# Shaping a nanobody against an Hpt domain

The target is an Hpt domain-containing protein from a Halieaceae bacterium. Its binding site is mostly helical, mixing nonpolar leucine, methionine and phenylalanine with polar and charged residues.

Target sequence: MPLVRAELLGRLKSMQTTPLPIDFAALTELMGGNHDGVCSLLEMFVSELLADLTASTIAIEANDRTTLQQIAHRLKGTSANLTALMLSATASELEQSCKEADDPQLLASHQKMIEQGTRLREAIAHWLDSASPTNESETDLSS

Starting nanobody: EVQLVESGGGVVQPGGSLRLSCVASRIDIGDWLMAWYRQTPGNQRDWLATINHRGRSAYADSVKGRFTVSRDNAKNTVYLQMNSLRPEDTALYYCRDFVNSYWGQGTLVTVSS

Backbone model:
């Protein structure tokens, strides 16, 4: 059936053009194929991302738009730097909402950023688990 | 246009030290992941070190313990301190913001007796 084939081709293109919330292949290319370097980079980023998402929730609960704006501005830049463009876009929206939006819209913008941040953390955690099995010893024999 | 200008390269003996600088313009690097690379003739650029917005860093195994990346956001500058230099560290050294495709001219480091 021609329609079924078109739907399948559309799904395949969507799977290829609606990727994970971060482009692991592009990061690996940027690091010259240094897989361990990519792992180290992503481990640092996940730690920082969790801290920032937590701090943003504290800030919005305290109605602290100044702090929330600072966090959103930072996340916009750091996530774009790592090809996490969905998180960057929601952080940009939240940054603007801190300046101009009423409380319901601010809360909605924050929730979108939390969703994208959570998706990103989960994707990175899954990728790291498949890339760095814990049974390989991290023996610190030297500095 | 964003510009990244590397400097501080030179000729040094094995075991010596150099400090490279990377000054950015038209972009505030304070929120950005910055990285150092090097390239020898006929090879692709090799990643060496990355530093994030909070000053945390990661290194390639070949330079870990010998090289240190740092940043001074007030000067919009990233540094690479290179210690215990070896002849195989001879290369053209580049900095870049991690995502953008822009490469500067680089700064040449020659380690030779």
């Amino acid at each position: 059936m021609p329609l079924v084939r078109a739907e399948l081709l559309g799904r395949l293109k969507s799977m290829q053009t609606t990727p994970l919330p971060i482009d692991f292949a592009a990061l690996t290319e940027l690091m010259g194929g240094n897989h361990d370097g990519v792992c180290s980079l992503l481990e640092m980023f996940v730690s920082e991302l969790l801290a920032d998402l937590t701090a943003s929730t504290i800030a919005i609960e305290a109605n602290d738009r100044t702090t929330l704006q600072q966090i959103a501005h930072r996340l916009k830049g750091t996530s774009a730097n790592l090809t996490a463009l969905m998180l960057s876009a929601t952080a940009s929206e939240l940054e603007q909402s801190c300046k101009e939006a009423d409380d319901p819209q601010l809360l909605a913008s924050h929730q979108k950023m939390i969703e994208q941040g959570t998706r990103l953390r989960e994707a990175i955690a899954h990728w790291l688990d498949s890339a760095s099995p814990t049974n390989e010893s991290e023996t610190d024999l030297s500095s | 246009e964003v510009q990244l200008v590397e400097s501080g390269g030179g000729v040094v003996q094995p075991g010596g030290s150099l400090r490279l600088s990377c000054v950015a313009s038209r972009i505030d690097i304070g929120d950005w992941l910055m990285a150092w690379y090097r390239q020898t003739p006929g090879n692709q650029r090799d990643w060496l070190a990355t530093i994030n917005h909070r000053g945390r860093s990661a290194y390639a195994d070949s330079v870990k313990g010998r090289f240190t990346v740092s940043r001074d956001n007030a000067k919009n500058t990233v540094y690479l301190q290179m210690n215990s230099l070896r002849p195989e560290d001879t290369a053209l050294y580049y900095c870049r913001d991690f995502v953008n495709s822009y490469w500067g001219q680089g700064t040449l480091v020659t380690v030779s007796s």

Numbering runs sequentially along each chain and follows no antibody scheme. All structures and outcomes here are computed predictions that no experiment has checked.

## L33Y and N52L

Problem: Binder Leu33, in the CDR1 loop, rests against target Leu41, Asn81 and Leu82. Binder Asn52, in CDR2, grazes target Met44 and Glu48. Should we expect L33Y and N52L to boost binding?

Solution: Yes, a boost is likely, and this becomes the working design. Tyr33 keeps a backbone hydrogen bond to target Asn81, reaches Phe45 and Thr78, and hydrogen-bonds to Glu48. Binder Leu52 meets target Leu41, Met44 and Glu48. Fuller coverage of nonpolar surface probably helps, though neither replacement can claim sole credit.

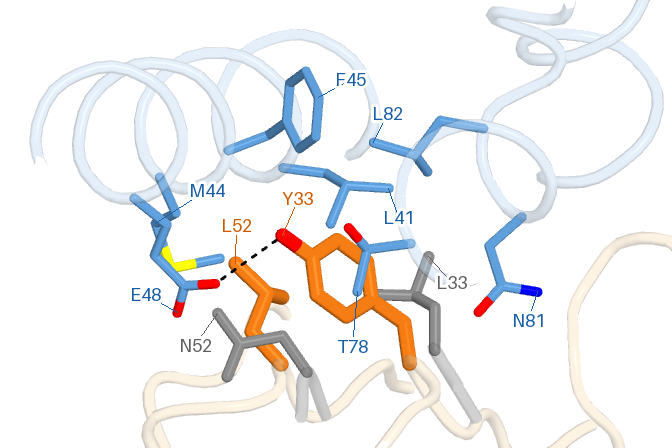
L33Y and N52L, with old side chains gray, new ones orange, and target residues including Leu41, Phe45 and Glu48 blue. Here and below, any dashes link polar atoms that lie close in one sampled model; the text goes by what most predictions agree on, which may be fewer bonds.

## Y33F and D97F

Problem: Binder Tyr33 hydrogen-bonds to target Glu48, while binder Asp97, in CDR3, brushes target Asn81. Imagine a version differing only by Y33F and D97F. How would its affinity compare?

Solution: Predicted affinity is comparable, so the working design stays. Phe33 preserves the ring's packing without the Glu48 bond, and Phe97 remains peripheral. The ring seems to matter more than its hydroxyl.

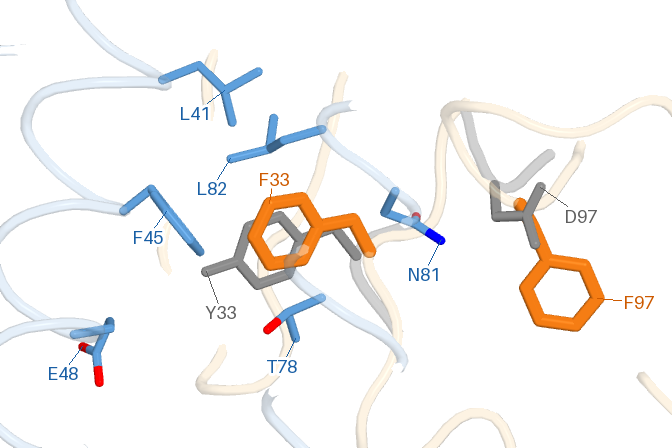
Y33F and D97F with target Phe45, Glu48 and Asn81.

## W32Y and Y33D

Problem: In CDR1, Trp32 leans on target Asn81, and binder Tyr33 covers target Leu41, Phe45, Thr78 and Leu82. If the working design acquires W32Y and Y33D, which way does binding move?

Solution: Sharply downward, most likely. No reliable bound arrangement emerges. Aspartate plausibly fits badly, bringing negative charge to a greasy patch beside target Glu48.

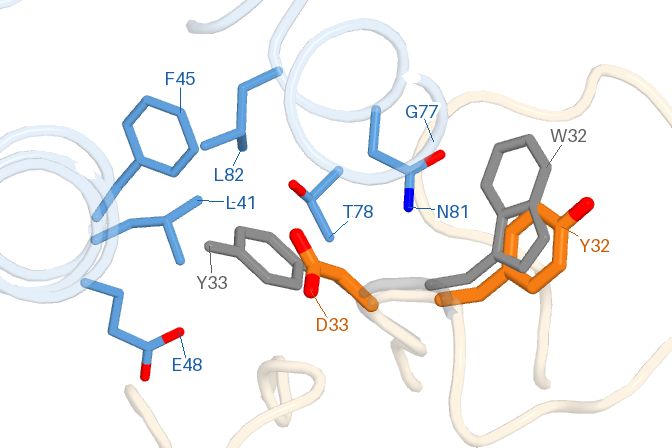
W32Y and Y33D with target Phe45, Glu48 and Asn81.

## Y33E and D97Y

Problem: Binder Tyr33 reaches target Leu41 and Phe45, whereas binder Asp97 hardly meets target Asn81. Should we expect Y33E and D97Y to strengthen binding?

Solution: No, expect a decline. Glu33 touches target Thr78, Asn81 and Leu82 but gives up Leu41, Phe45 and Glu48, and binder Tyr97 adds little contact. New hydrogen bonds to target Asn81 apparently cannot repay the lost packing.

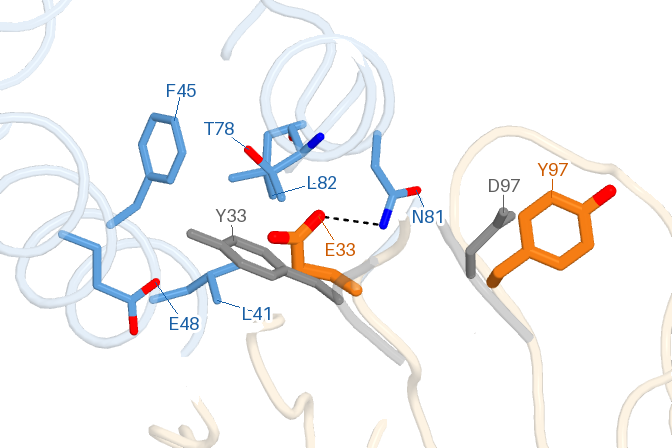
Y33E and D97Y with target Thr78, Asn81 and Leu82.

## Y33H and H53K

Problem: Binder Tyr33 occupies the nonpolar patch, and His53 in CDR2 lies against target Arg74. Picture the working design with Y33H and H53K. How does its affinity compare?

Solution: Predicted affinity is much lower, with no dependable placement. Histidine may be too polar for the patch, and lysine may repel target Arg74.

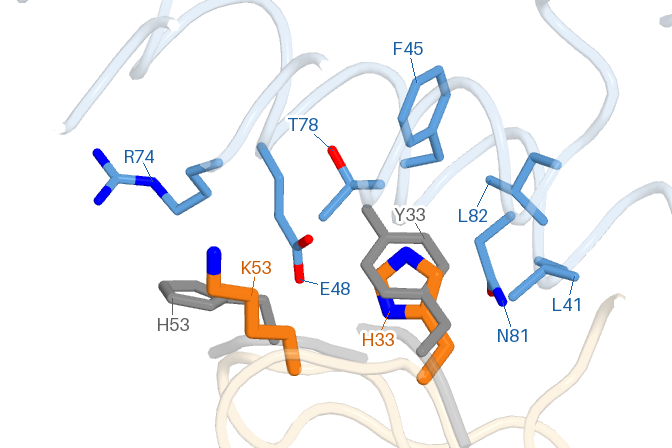
Y33H and H53K with target Phe45, Glu48 and Arg74.

## Y33R and T50V

Problem: Binder Tyr33 presses on target Leu41, which binder Thr50 in CDR2 only skims. Suppose we introduce Y33R and T50V. Where does binding go?

Solution: Far downward, most likely. The complex is too uncertain for us to read contacts, but burying arginine's charge is a plausible cost.

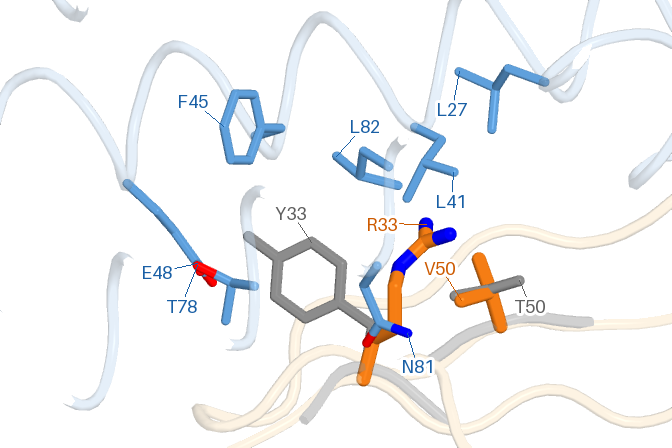
Y33R and T50V, overlaid on the earlier design's pose, with target Leu41, Phe45 and Leu82.

## L52S and S57G

Problem: In CDR2, Leu52 contacts target Leu41, Met44 and Glu48, and binder Ser57 grazes that same methionine. Should we expect a boost from L52S and S57G?

Solution: Yes, a boost is likely, and both enter the working design. Ser52 trades packing for a hydrogen bond to target Glu48, while binder Gly57 stays marginal. Binder Asp31 shifts from target His73 toward Arg74 and Thr78. A small hydroxyl may suit the acidic neighbour, and glycine may relax the loop.

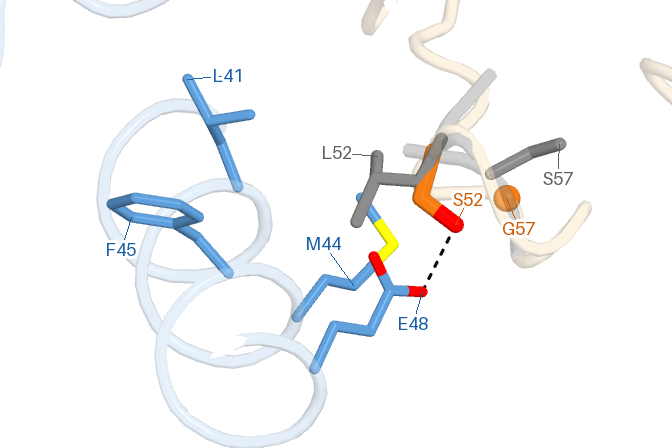
L52S and S57G with target Leu41, Met44 and Glu48.

## W32Y and A58V

Problem: Binder Trp32 sits on target Asn81, and Ala58 in CDR2 on target Met44. Imagine making only W32Y and A58V. How would affinity compare?

Solution: Higher affinity is predicted, and both carry forward. Tyr32 adds contact with target Gly77, and binder Val58 with target Ser40. Binder Asp31 regains its bond to target His73, and binder Thr50 settles against target Leu41. Either replacement may improve the fit. Since W32Y is tolerated here, Y33D probably drives the earlier drop.

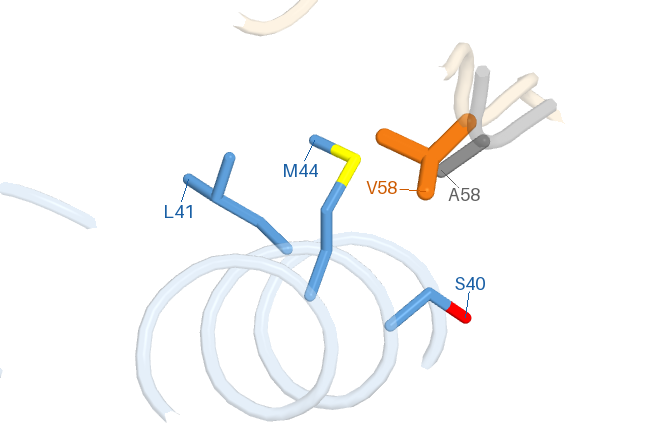
A58V with target Ser40, Leu41 and Met44.

## Y33L and R96V

Problem: Binder Tyr33 now spans target Leu41, Met44, Phe45, Thr78 and Leu82, while Arg96 in CDR3 brushes target Leu30. If the working design acquires Y33L and R96V, which way does binding move?

Solution: Downward, most likely. Leu33 reaches only target Asn81 and Leu82, and binder Val96 makes no lasting contact. Leucine is nonpolar but apparently too short to span the patch.

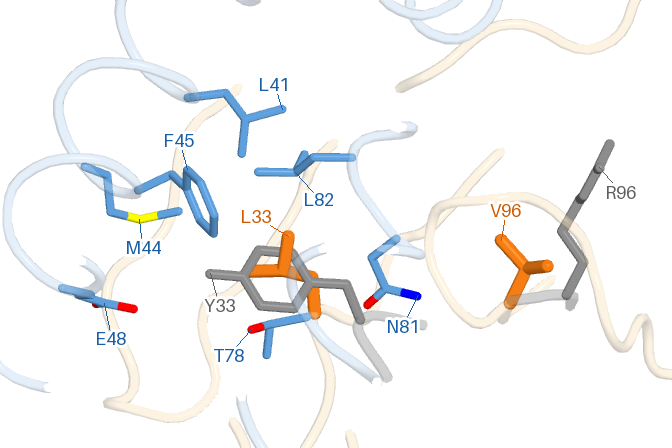
Y33L and R96V with target Phe45, Asn81 and Leu82.

## S52Y and F98E

Problem: Binder Ser52 hydrogen-bonds to target Glu48, and Phe98 in CDR3 nestles among target Leu27, Met31, Leu41 and Leu82. Should S52Y and F98E improve binding?

Solution: No, expect a steep decline. The binder finds no convincing position. Glutamate probably pays heavily for shedding water among nonpolar residues, and tyrosine may crowd its neighbours.

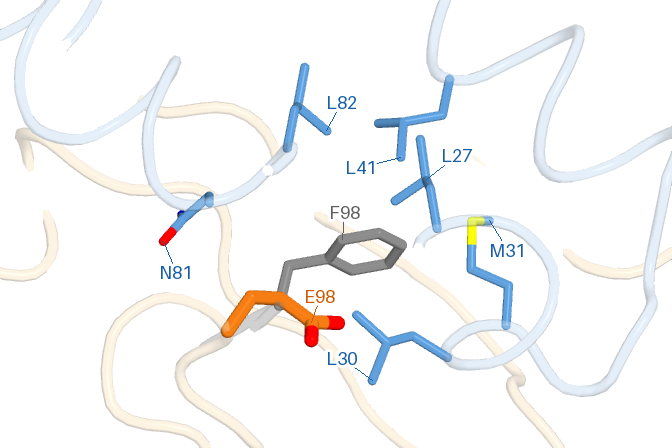
F98E with target Leu27, Met31, Leu41 and Leu82.

## Y33V and G57P

Problem: Binder Tyr33 fills the nonpolar patch, while binder Gly57 just reaches target Met44. Consider a version with Y33V and G57P. How does its affinity compare?

Solution: It is predicted to be much lower. Val33 holds only target Asn81, Pro57 stays peripheral, and binder Arg56 loses its bond to target Ser47. Valine likely leaves a gap, and proline may strain CDR2.

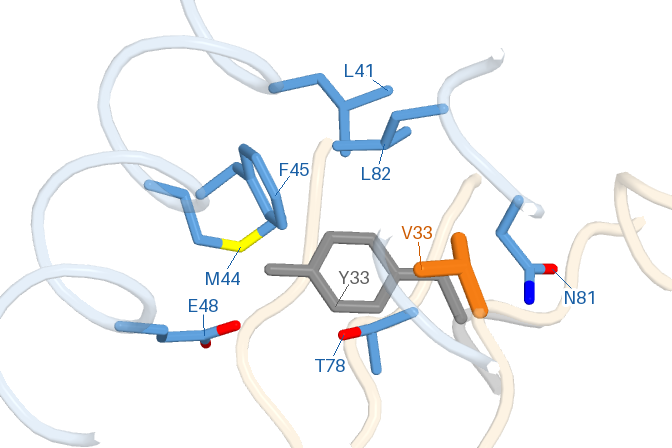
Y33V with target Leu41, Phe45 and Asn81.

## Y33K and H53L

Problem: Binder Tyr33 covers the patch, and binder His53 now touches target Glu48, Arg74 and Thr78. Given Y33K and H53L, which direction does binding take?

Solution: Steeply downward, most likely, with no trustworthy complex to inspect. Charge on nonpolar surface and leucine among polar neighbours could both be mismatches.

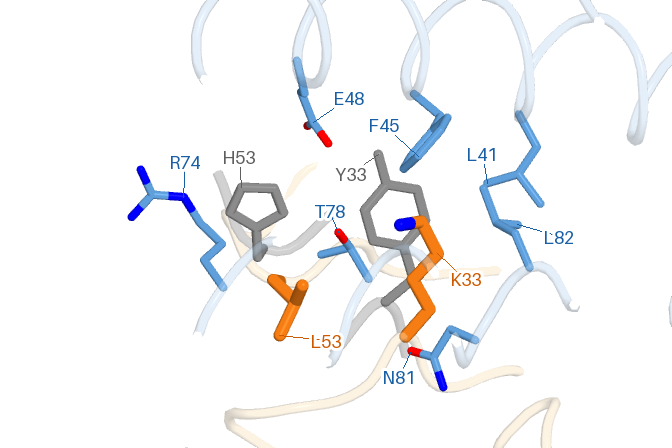
Y33K and H53L with target Phe45, Glu48 and Arg74.

## Y33R and G57S

Problem: Binder Tyr33 lies across target Leu41, Met44 and Phe45, while binder Gly57 skims the methionine. Should we expect Y33R and G57S to boost binding?

Solution: No, expect a large decline. Arg33 hydrogen-bonds to target Asn81 and the Thr78 backbone, but its packing shrinks to Leu82. Polar bonds again seem a poor substitute for the ring.

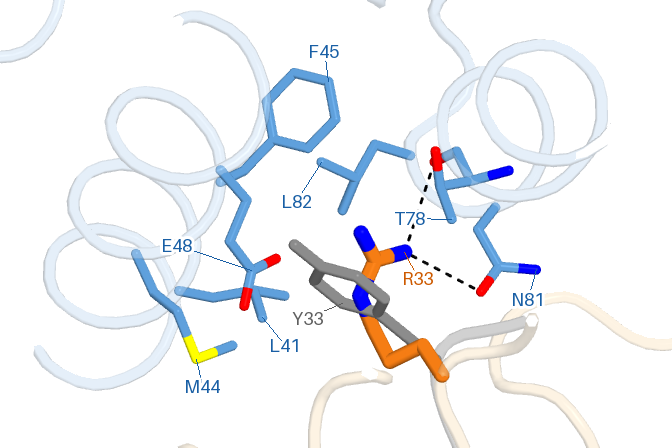
Y33R with target Thr78, Asn81 and Leu82.

## Y33R and S52G

Problem: Binder Tyr33 and Ser52 both touch target Met44 and hydrogen-bond to Glu48. Imagine a design differing only by Y33R and S52G. How would affinity compare?

Solution: Much lower affinity is expected. Arg33 forms a salt bridge with target Glu48 and contacts Phe45, Thr78 and Leu82, but misses Leu41 and Met44. Binder Gly52 loses serine's hydrogen bond. Even a paired charge apparently cannot offset these losses.

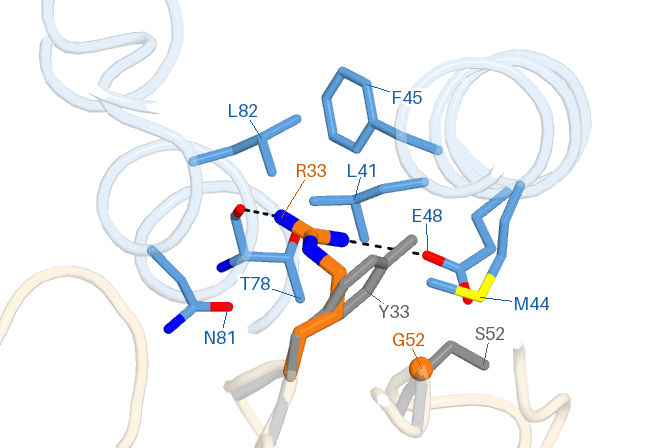
Y33R and S52G with target Met44, Phe45 and Glu48.

## Y33S and R54Y

Problem: Binder Tyr33 spans the patch, while Arg54 in CDR2 forms a salt bridge with target Asp52, close to the like charge of target Arg74. If we add Y33S and R54Y, where does binding move?

Solution: Far downward, most likely. Ser33 retains only the backbone bond to target Asn81. Binder Tyr54 lies against target Glu48, Asp52 and Arg74, hydrogen-bonding to the aspartate. Losing the ring at 33 probably outweighs any relief from repulsion.

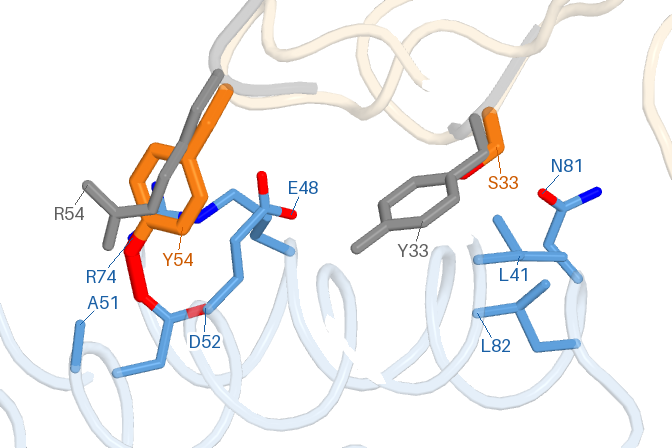
Y33S and R54Y with target Glu48, Asp52, Arg74 and Asn81.

## S52F and F98S

Problem: Binder Ser52 bonds to target Glu48, and binder Phe98 covers target Leu27, Met31, Leu41 and Leu82. Should we expect S52F and F98S to strengthen binding?

Solution: No, expect a decline. Ser98 merely grazes target Gly77, Thr78 and Asn81. Binder Phe52 meets target Leu41, Met44, Phe45 and Glu48, but binder Tyr33 loses its hold on all of these except Phe45. The two rings may compete for space while Phe98's packing is lost.

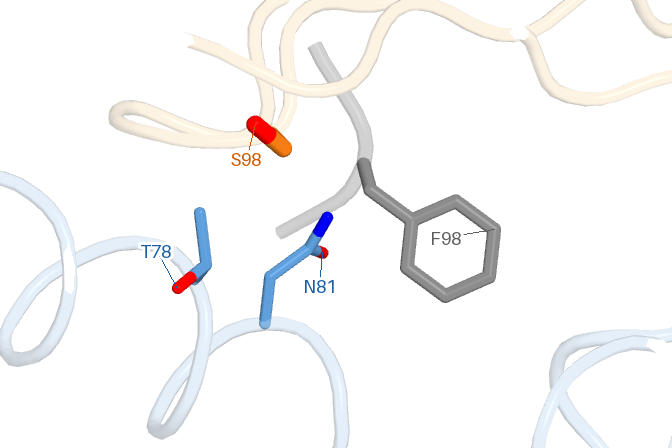
F98S, with the old binder overlaid on the new pose, beside target Thr78 and Asn81.

## What this target wants

The best design carries L33Y, N52S (by way of leucine), S57G, W32Y and A58V, and is predicted to bind far better than the start.

Final sequence: EVQLVESGGGVVQPGGSLRLSCVASRIDIGDYYMAWYRQTPGNQRDWLATISHRGRGVYADSVKGRFTVSRDNAKNTVYLQMNSLRPEDTALYYCRDFVNSYWGQGTLVTVSS

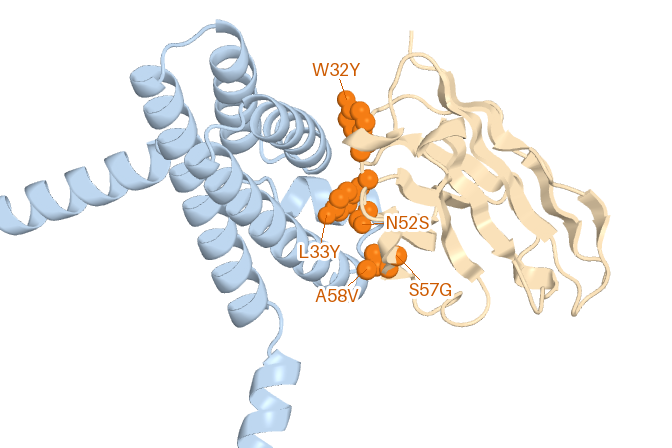
The final complex, with the target pale blue, the binder pale orange, and side chains that differ from the start as orange spheres.

Above all, the predictions favor a large, uncharged aromatic at binder position 33, covering target Leu41, Met44, Phe45, Thr78 and Leu82 while its backbone bonds to Asn81. Tyrosine serves, and phenylalanine appears comparable. Binder Phe98 seems to be a second anchor, on the adjoining surface around target Leu27 and Met31.

Around these rings, the favored binder pairs a small hydrogen-bonding Ser52 with flexible Gly57, and aromatic Tyr32 with compact, nonpolar Val58. It keeps polar His53, Arg54 and Arg56 facing the target's Ser47, Glu48 and Asp52 region. Binder Asp31 and framework Tyr37 and Trp47 also make contacts, though their importance is untested.

The predictions argue against charged, small polar or aliphatic residues and histidine at binder position 33, against losing the ring at 98, and possibly against bulk at 52. Because the replacements come in pairs, each preference remains an inference, but the modelled designs consistently fare better when both aromatic anchors stay in place.